The starting design was a nanobody, a single antibody domain, modelled against a bacterial cytochrome c.

Target sequence: MKKVERGRYLVRIAGCNDCHTPGYLLGEGKVPEHLWLTGDKFGWRGPWGTTYASNLRLFVNAMTEDQWVAAARLLKARPPMPWFGLNSMHEEDLRALHQFIRHLGPAGEAAPAYVPPDQEPKPPYALFPSPPKEERK

Starting design: QVQLVESGGGLVQPGGSLRLSCAASGSISRFSAVGWYRQAPGEQRESVASMFKYGLTYYADSVKGRFTISRDNAKNTVALQMNSLKPEDTAVYYCHAADPGYGGVEHYWGQGTQVTVSS

A model of the two together, with the target as the first chain:
């Protein structure tokens, strides 16, 4: 129970809801907890293509706590997911995240698949600025 | 509905190799997790190796560098290549798949295949 409450806290302050919970940012964080972390169909488009926040209720609940800890250490993702934050998180906090997400249980459907840069994603999406072009070389 | 069938177990000397295979009756690509667990007599079942979405894999510390998990979506199989086998690898190996859905996580298990590493 203490770890579930710690996990809830970490989800809030680490920003997991910002992208993984539909309507969280525009709703000023006023989304009922049972709707948290189901992923989003809102795309994040940039030079990497278009990425979508995954459904953590499905992704994390497919793992045991030990599997989650190992996966979080090795996770790499495309922007804007700050995967390196999970790589650096203390083991006990990673376990707390798993316990909270398990407490929520599975819900929702998988987020849309990655869209390569040469394809047009279905709206809505945010368009990131392109990096400055290198000199002609 | 979903059936998992293991093959490739057997008796091998220490330092030897075995390749386990698991055939699924349905599409293996739908699962959020596929992999292998093992259970030695008197021990709890433990995760050995798993594949998850987004290209992630898991290996138990005791098998890292020696075992390799792979999948073949066209053949609907998941395999475990076991090299440099040790007596402590002796166990029943179970194919496992997980499919999170509405109301819970569905877990599917094979019947198990015996691996014996005899010194």
């Amino acid at each position: 129970m203490k770890k579930v409450e710690r996990g809830r806290y970490l989800v809030r302050i680490a920003g997991c809801n910002d992208c993984h919970t539909p309507g969280y940012l525009l709703g000023e964080g006023k989304v009922p907890e049972h709707l948290w972390l189901t992923g989003d169909k809102f795309g994040w488009r940039g030079p990497w293509g278009t990425t979508y926040a995954s459904n953590l209720r499905l992704f994390v609940n497919a793992m045991t706590e030990d599997q989650w800890v190992a996966a979080a250490r090795l996770l790499k993702a495309r922007p804007p997911m700050p995967w390196f934050g999970l790589n650096s998180m203390h083991e006990e906090d990673l376990r707390a995240l798993h316990q909270f997400i398990r407490h929520l249980g599975p819900a929702g459907e998988a987020a849309p698949a990655y869209v390569p840069p040469d394809q047009e994603p279905k709206p809505p999406y945010a368009l990131f600025p392109s990096p400055p072009k290198e000199e002609r070389k | 509905q979903v059936q998992l069938v293991e093959s490739g177990g057997g008796l091998v000397q220490p330092g030897g190799s075995l390749r386990l295979s698991c055939a699924a009756s349905g599409s293996i690509s739908r699962f959020s997790a596929v992999g292998w667990y093992r259970q030695a007599p008197g021990e709890q079942r433990e995760s050995v190796a798993s594949m998850f979405k987004y290209g992630l894999t898991y290996y138990a510390d005791s098998v890292k560098g020696r075992f390799t998990i792979s999948r073949d979506n066209a053949k609907n199989t998941v395999a475990l290549q076991m090299n440099s086998l040790k007596p402590e690898d002796t166990a029943v190996y179970y194919c496992h798949a997980a499919d999170p859905g509405y109301g819970g996580v569905e877990h599917y298990w094979g019947q198990g295949t015996q691996v014996t590493v005899s010194s």

Residues are numbered sequentially along each chain, without an antibody numbering scheme. All structures and binding effects described here were computed rather than measured.

The binder sat on a patch of helices and adjoining loops, making most of its contacts through its second complementarity-determining loop, CDR2. Its Ser50 and framework Ser47 hydrogen-bonded to target Gln67, while its Phe52 and Tyr58 packed against that same glutamine. Binder Lys53, Tyr54 and Leu56 gathered around target Phe59. From CDR3, Pro100 rested on target Leu58, Ala62 and Pro106, and Val105 met target Asn61.

Each variant was built on the current lead, initially this design, and compared with it.

## Variant 1: Y54E

With Y54E, predicted target binding was greatly diminished. Binder Tyr54 had packed against target Ser54 and Phe59, and the glutamate variant could not be docked reliably. Replacing an aromatic ring with a carboxylate probably removed useful packing and put a charge beside a nonpolar surface.

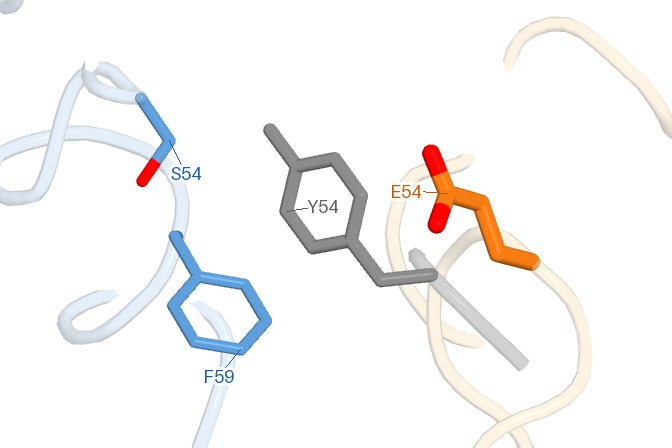
Y54E near target Ser54 and Phe59, overlaid on the earlier pose, with the old side chain gray, the new one orange and target residues blue. Dashes in these pictures mark polar contacts in a single prediction; the description keeps to bonds found in a majority of the models.

## Variant 2: F52V+Y54K+P100E+G104S

The F52V+Y54K+P100E+G104S variant was predicted to bind far worse, and its position on the target was uncertain. It removed two CDR2 rings, including the one against target Met63 and Gln67, and introduced charges where the binder had met target Phe59 and Leu58. Lost nonpolar packing was a plausible cause, though no single mutation could be blamed.

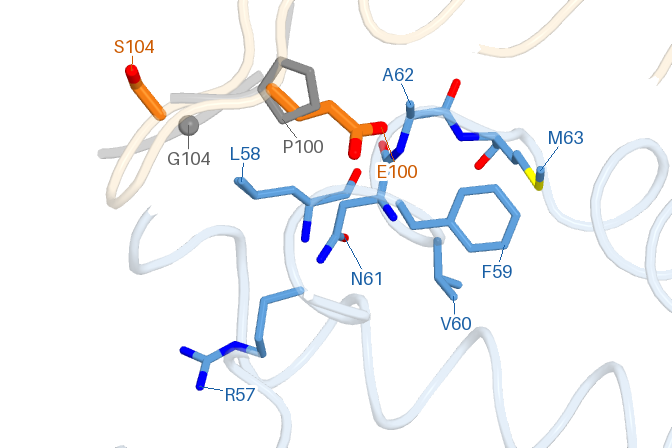
P100E and G104S, overlaid on the earlier pose, near target Leu58, Phe59 and Ala62.

## Variant 3: S32G+Y58N+P100M+V105G

The computed outcome of S32G+Y58N+P100M+V105G was a large loss. Binder Tyr58 had covered target Gln67 and Ala70, Pro100 and Val105 had supplied the CDR3 packing, and Ser32 had only grazed target Ala62. No dependable pose emerged. Smaller side chains and looser loops, with two glycines added and a proline removed, may both have contributed.

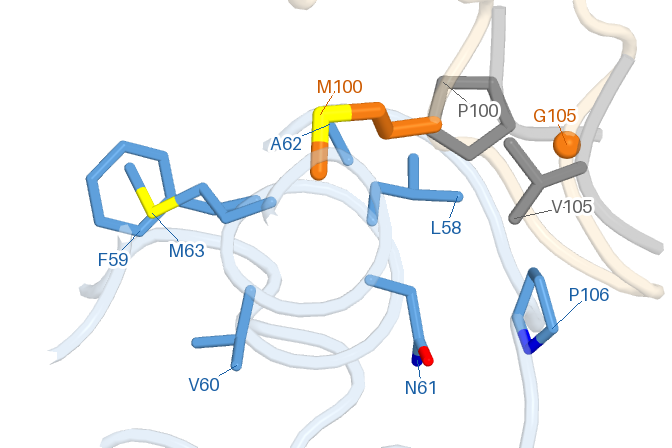
P100M and V105G, overlaid on the earlier pose, near target Leu58, Asn61, Ala62 and Pro106.

## Variant 4: S50D+T57V+A98F+G101T

For S50D+T57V+A98F+G101T, predicted binding was sharply down. Of the four binder residues, only Ser50 had made a substantial contact, its hydrogen bond to target Gln67. Aspartate there, or extra bulk in CDR3, might have disturbed the fit, but the pose was too uncertain to say which.

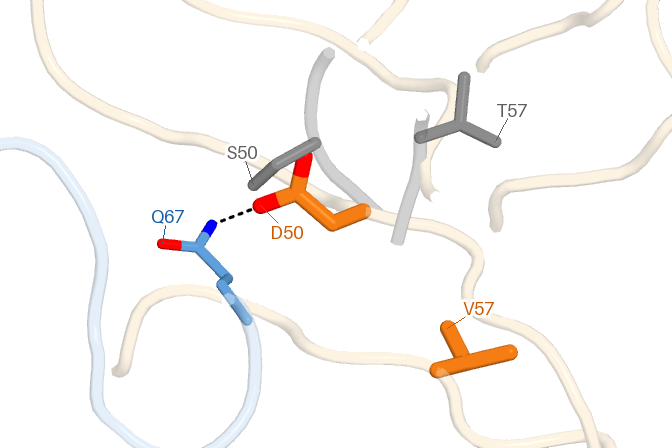
S50D and T57V, with target Gln67.

## Variant 5: Y58F

With Y58F, modelled target binding was diminished. Binder Tyr58 had lain against target Gln67 and Ala70. Phenylalanine kept the ring and lacked only the hydroxyl, yet the complex was no longer placed with confidence. This suggested a role for the hydroxyl at a partly polar site, although no hydrogen bond to the target accounted for it.

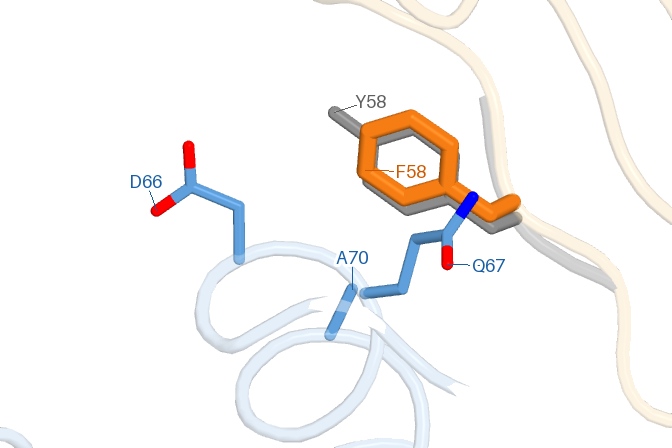
Y58F beside target Asp66, Gln67 and Ala70.

## Variant 6: Y54W

The Y54W variant was expected to bind much more weakly. The tyrosine's packing on target Ser54 and Phe59 gave way to an unresolved pose. Aromatic character was evidently insufficient at this binder position, perhaps because the larger indole did not fit.

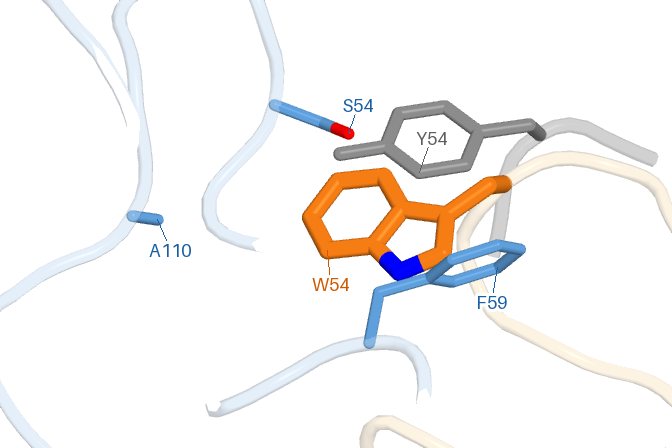
Y54W, overlaid on the earlier pose, near target Ser54, Phe59 and Ala110.

## Variant 7: G104R

The predicted outcome of G104R was a large improvement, and it became the current lead. Binder Gly104 had skimmed target Pro106, and arginine made only light contact with Pro106 and Leu58.

The larger changes lay elsewhere. Binder Gly103 gained a backbone-to-backbone hydrogen bond with target Gly108, and Tyr102 packed on target Glu109. In CDR2, Leu56 left target Phe59 and gained Leu74, while Tyr54 lost its packing on target Ser54. Replacing a flexible glycine may have settled CDR3 into a shape that paired with the target loop, since arginine's own contacts explained little.

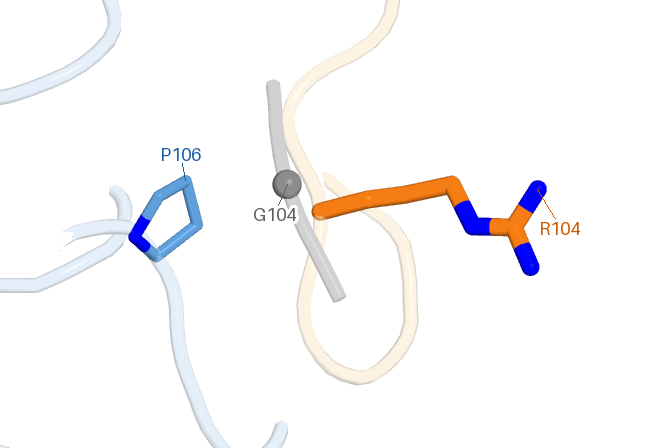
G104R near target Pro106, with the old binder overlaid on the new pose.

## Variant 8: Y102V

For Y102V, predicted binding was essentially flat. Binder Tyr102 had packed on target Gly108 and Glu109, which valine merely brushed. The ring's contact therefore seemed dispensable. The lead kept its tyrosine.

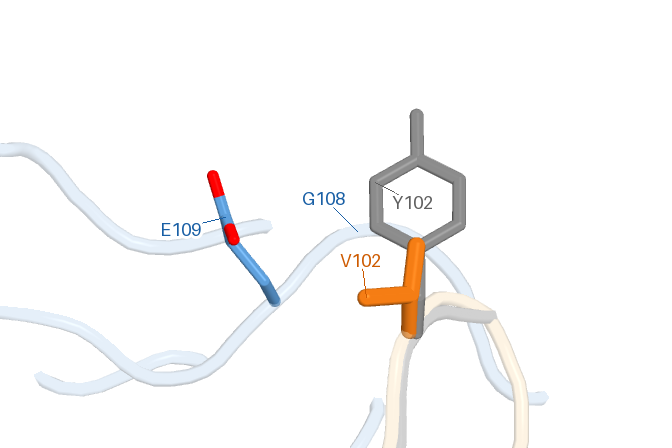
Y102V beside target Gly108 and Glu109.

## Variant 9: A33V

With A33V, computed target binding was severely diminished. In CDR1, Ala33 had just reached target Ala62, and valine packed against it. The added contact did not explain the loss. One possibility was that the branched side chain crowded the binder's neighbouring loops or hindered close approach to the target helix.

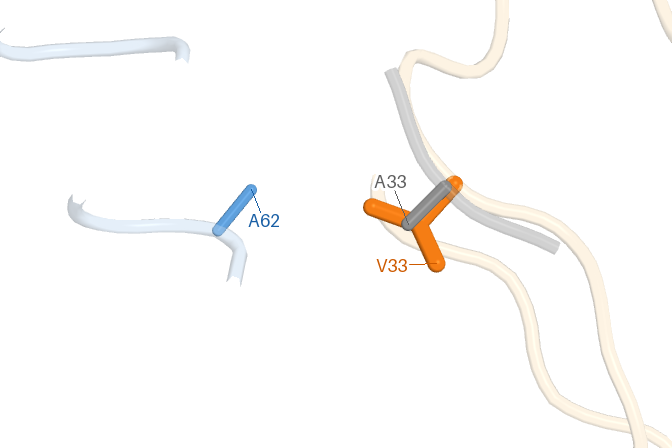
A33V beside target Ala62.

## Variant 10: Y54F+L56W+P100F+Y102L

The Y54F+L56W+P100F+Y102L variant was predicted to bind worse. Binder Phe100 reached target Phe59 as well as Leu58, but Phe54 lost steady contact with the target. Trp56 kept target Ala71 and Leu75 while losing Leu74, and Leu102 only skirted target Gly108 and Glu109. A hydrogen bond that the lead made from framework Tyr37 to target Gln67 also disappeared. The bulkier residues may have shifted the binder, but their separate effects were unknown.

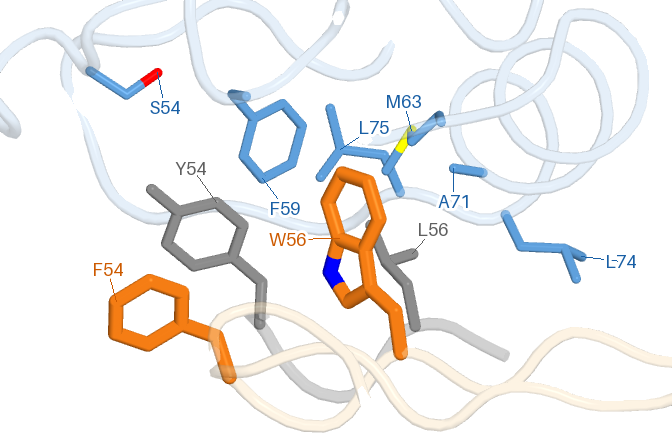
L56W and Y54F near target Phe59, Ala71, Leu74 and Leu75.

## Variant 11: Y58G

The modelled outcome of Y58G was a large loss. In the current lead, binder Tyr58 spanned target Asp66, Gln67 and Ala70, and with glycine no convincing arrangement was found. Together with Y58F, this suggested that both the ring and its hydroxyl served this stretch of helix.

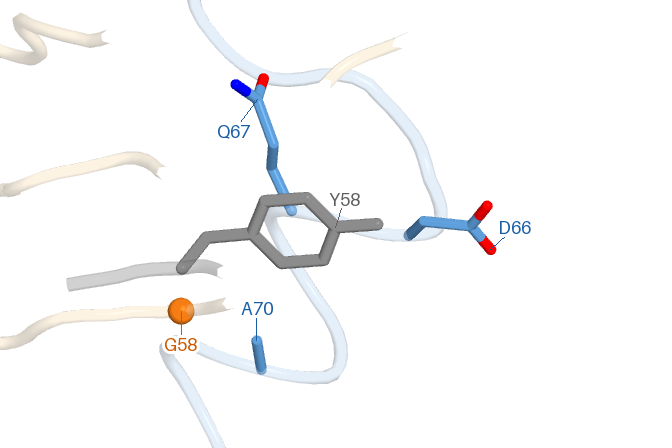
Y58G beside target Asp66, Gln67 and Ala70.

## Variant 12: S32A+K53E+P100Y+Y102T

For S32A+K53E+P100Y+Y102T, predicted binding was up, and all four mutations passed into the current lead. Binder Tyr100 kept proline's contact with target Leu58 and extended to Ala110. Glu53 packed on target Phe59, presumably through its methylene groups, where lysine had made only slight contact in the preceding lead.

Meanwhile, binder Ala32 made no steady contact, Thr102 loosened the packing on target Gly108 and Glu109, and Val105 lost its packing on target Pro106. The gains apparently outweighed these losses, but this variant could not apportion the credit.

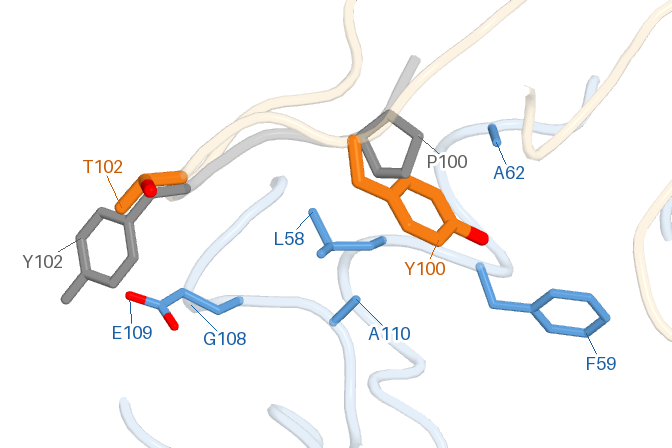
P100Y and Y102T near target Leu58, Gly108, Glu109 and Ala110.

## Variant 13: Y100I

With Y100I, predicted target binding was diminished. Isoleucine retained the contact with target Leu58 but lost Ala110, and renewed packing of binder Val105 on target Pro106 did not compensate. Tyrosine's advantage over isoleucine probably lay in its reach, which bridged the target helix and the nearby loop.

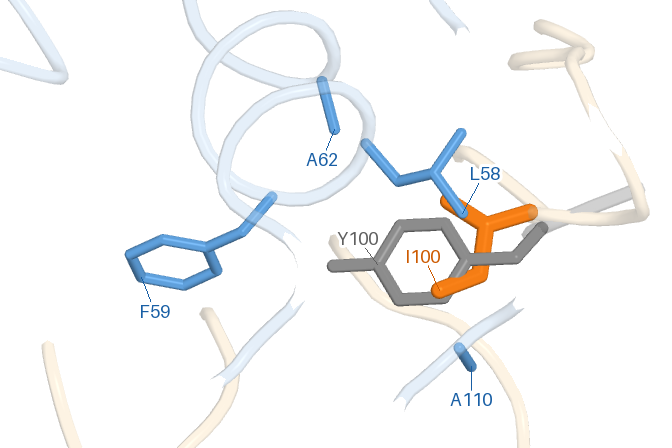
Y100I near target Leu58, Phe59, Ala62 and Ala110.

## Variant 14: S50D+F52L+Y54F+Y58F

The S50D+F52L+Y54F+Y58F variant was expected to bind far worse. Much of the interface survived: binder Asp50 still hydrogen-bonded to target Gln67, Phe58 kept tyrosine's packing partners, and Phe54 met target Phe59 and Leu75. However, Leu52 only brushed target Met63 and Ala71, where phenylalanine had packed on Met63 and Gln67, and the bond from binder Tyr37 to Gln67 was lost. The cumulative changes around this glutamine were a likely cause.

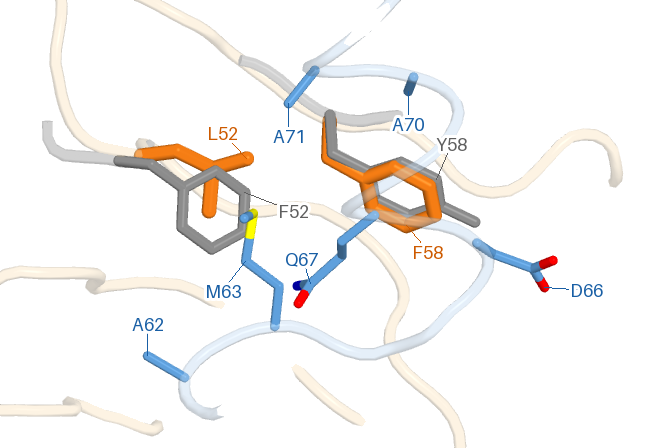
Y58F and F52L near target Met63, Asp66, Gln67, Ala70 and Ala71.

## Variant 15: G103L

The computed outcome of G103L was a large loss. Binder Gly103 had hydrogen-bonded to target Gly108 through the backbone, and the leucine variant yielded no reliable pose. Leucine has the same backbone groups, so the difficulty was probably its bulk or its inability to adopt a conformation open to glycine.

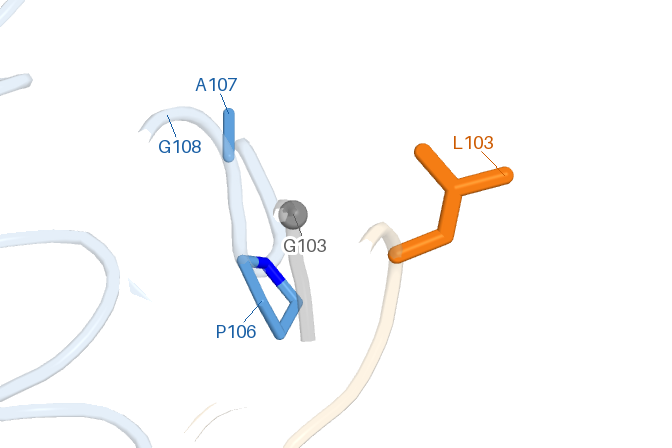
G103L beside target Pro106, Ala107 and Gly108.

## Variant 16: T102I

For T102I, predicted binding was about level. Isoleucine packed on target Glu109, which threonine had only grazed, and binder Tyr100 gained contact with target Phe59. As with Y102V, the extent of packing at position 102 seemed to matter little. Threonine stayed in the lead.

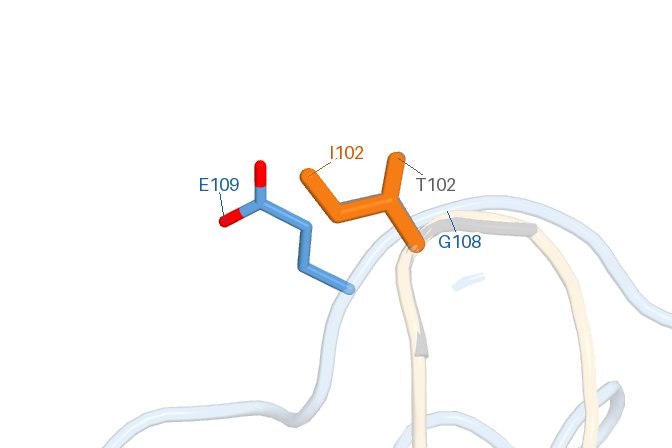
T102I beside target Gly108 and Glu109.

## Variant 17: S50Y+F52Y+Y58R+Y100G

With S50Y+F52Y+Y58R+Y100G, modelled target binding was greatly diminished. Three binder residues contacting target Gln67 changed together, and the ring bridging target Leu58 and Ala110 was removed. The docking became uncertain. Crowding near the glutamine and lost CDR3 packing were both reasonable explanations.

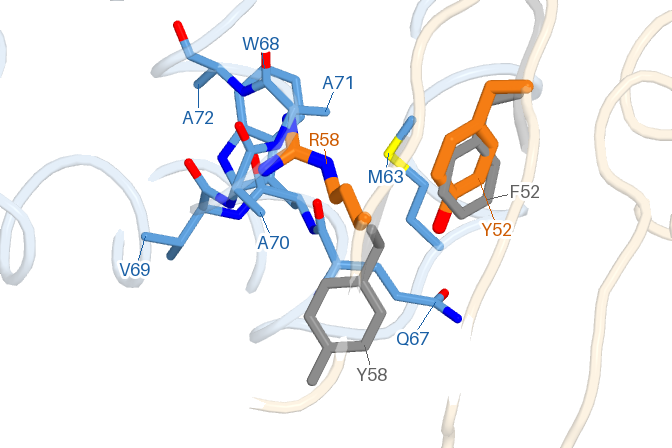
Y58R and F52Y, overlaid on the earlier pose, near target Met63, Gln67, Ala70 and Ala71.

## Variant 18: Y54F

The Y54F variant was predicted to bind about as well as the current lead, which was retained. Phenylalanine packed on target Phe59 just as tyrosine had. Set beside the earlier glutamate and tryptophan variants, this suggested that binder position 54 suited a six-membered aromatic ring, with the hydroxyl optional in this background.

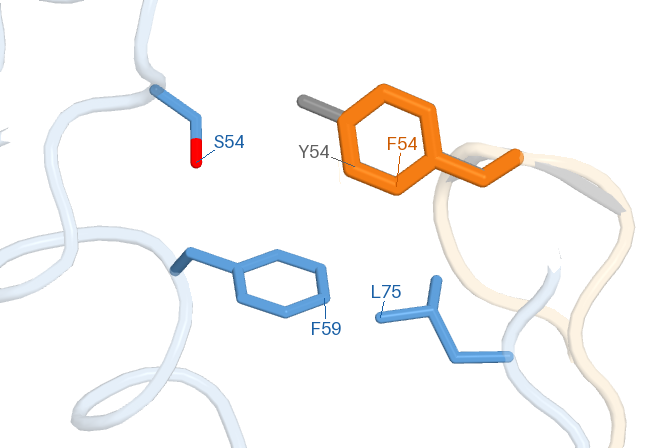
Y54F near target Ser54, Phe59 and Leu75.

## The resulting design

The best design was variant 12, which differed from the start by S32A+K53E+P100Y+Y102T+G104R. Its interface was modelled with confidence, and its predicted binding was far better than that of the starting design.

Final design: QVQLVESGGGLVQPGGSLRLSCAASGSISRFAAVGWYRQAPGEQRESVASMFEYGLTYYADSVKGRFTISRDNAKNTVALQMNSLKPEDTAVYYCHAADYGTGRVEHYWGQGTQVTVSS

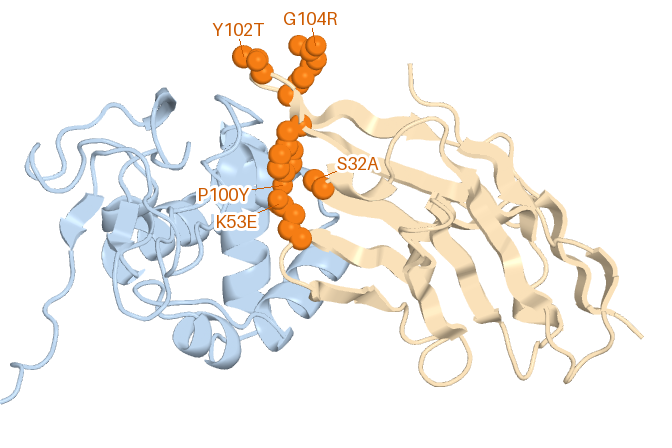
The final complex, with the target pale blue, the binder pale orange and side chains differing from the start as orange spheres.

The predictions favored a binder that surrounded target Gln67, with hydrogen bonds from Tyr37, Ser47 and Ser50 and packing from Phe52 and Tyr58. Position 58 did best as tyrosine, and every multiple mutant that altered position 50 or 52 fared poorly. Target Phe59 was served by tyrosine or phenylalanine at binder position 54, with Glu53 alongside, while binder Leu56 covered target Ala71, Leu74 and Leu75.

In CDR3, the predictions favored a tyrosine at position 100 reaching from target Leu58 to Ala110, a glycine at 103 for backbone pairing with target Gly108, and arginine over glycine at 104. Position 102 tolerated varied side chains. The changes to avoid were added bulk at binder positions 33 and 103, glutamate or tryptophan at 54, and loss of the ring or hydroxyl at 58.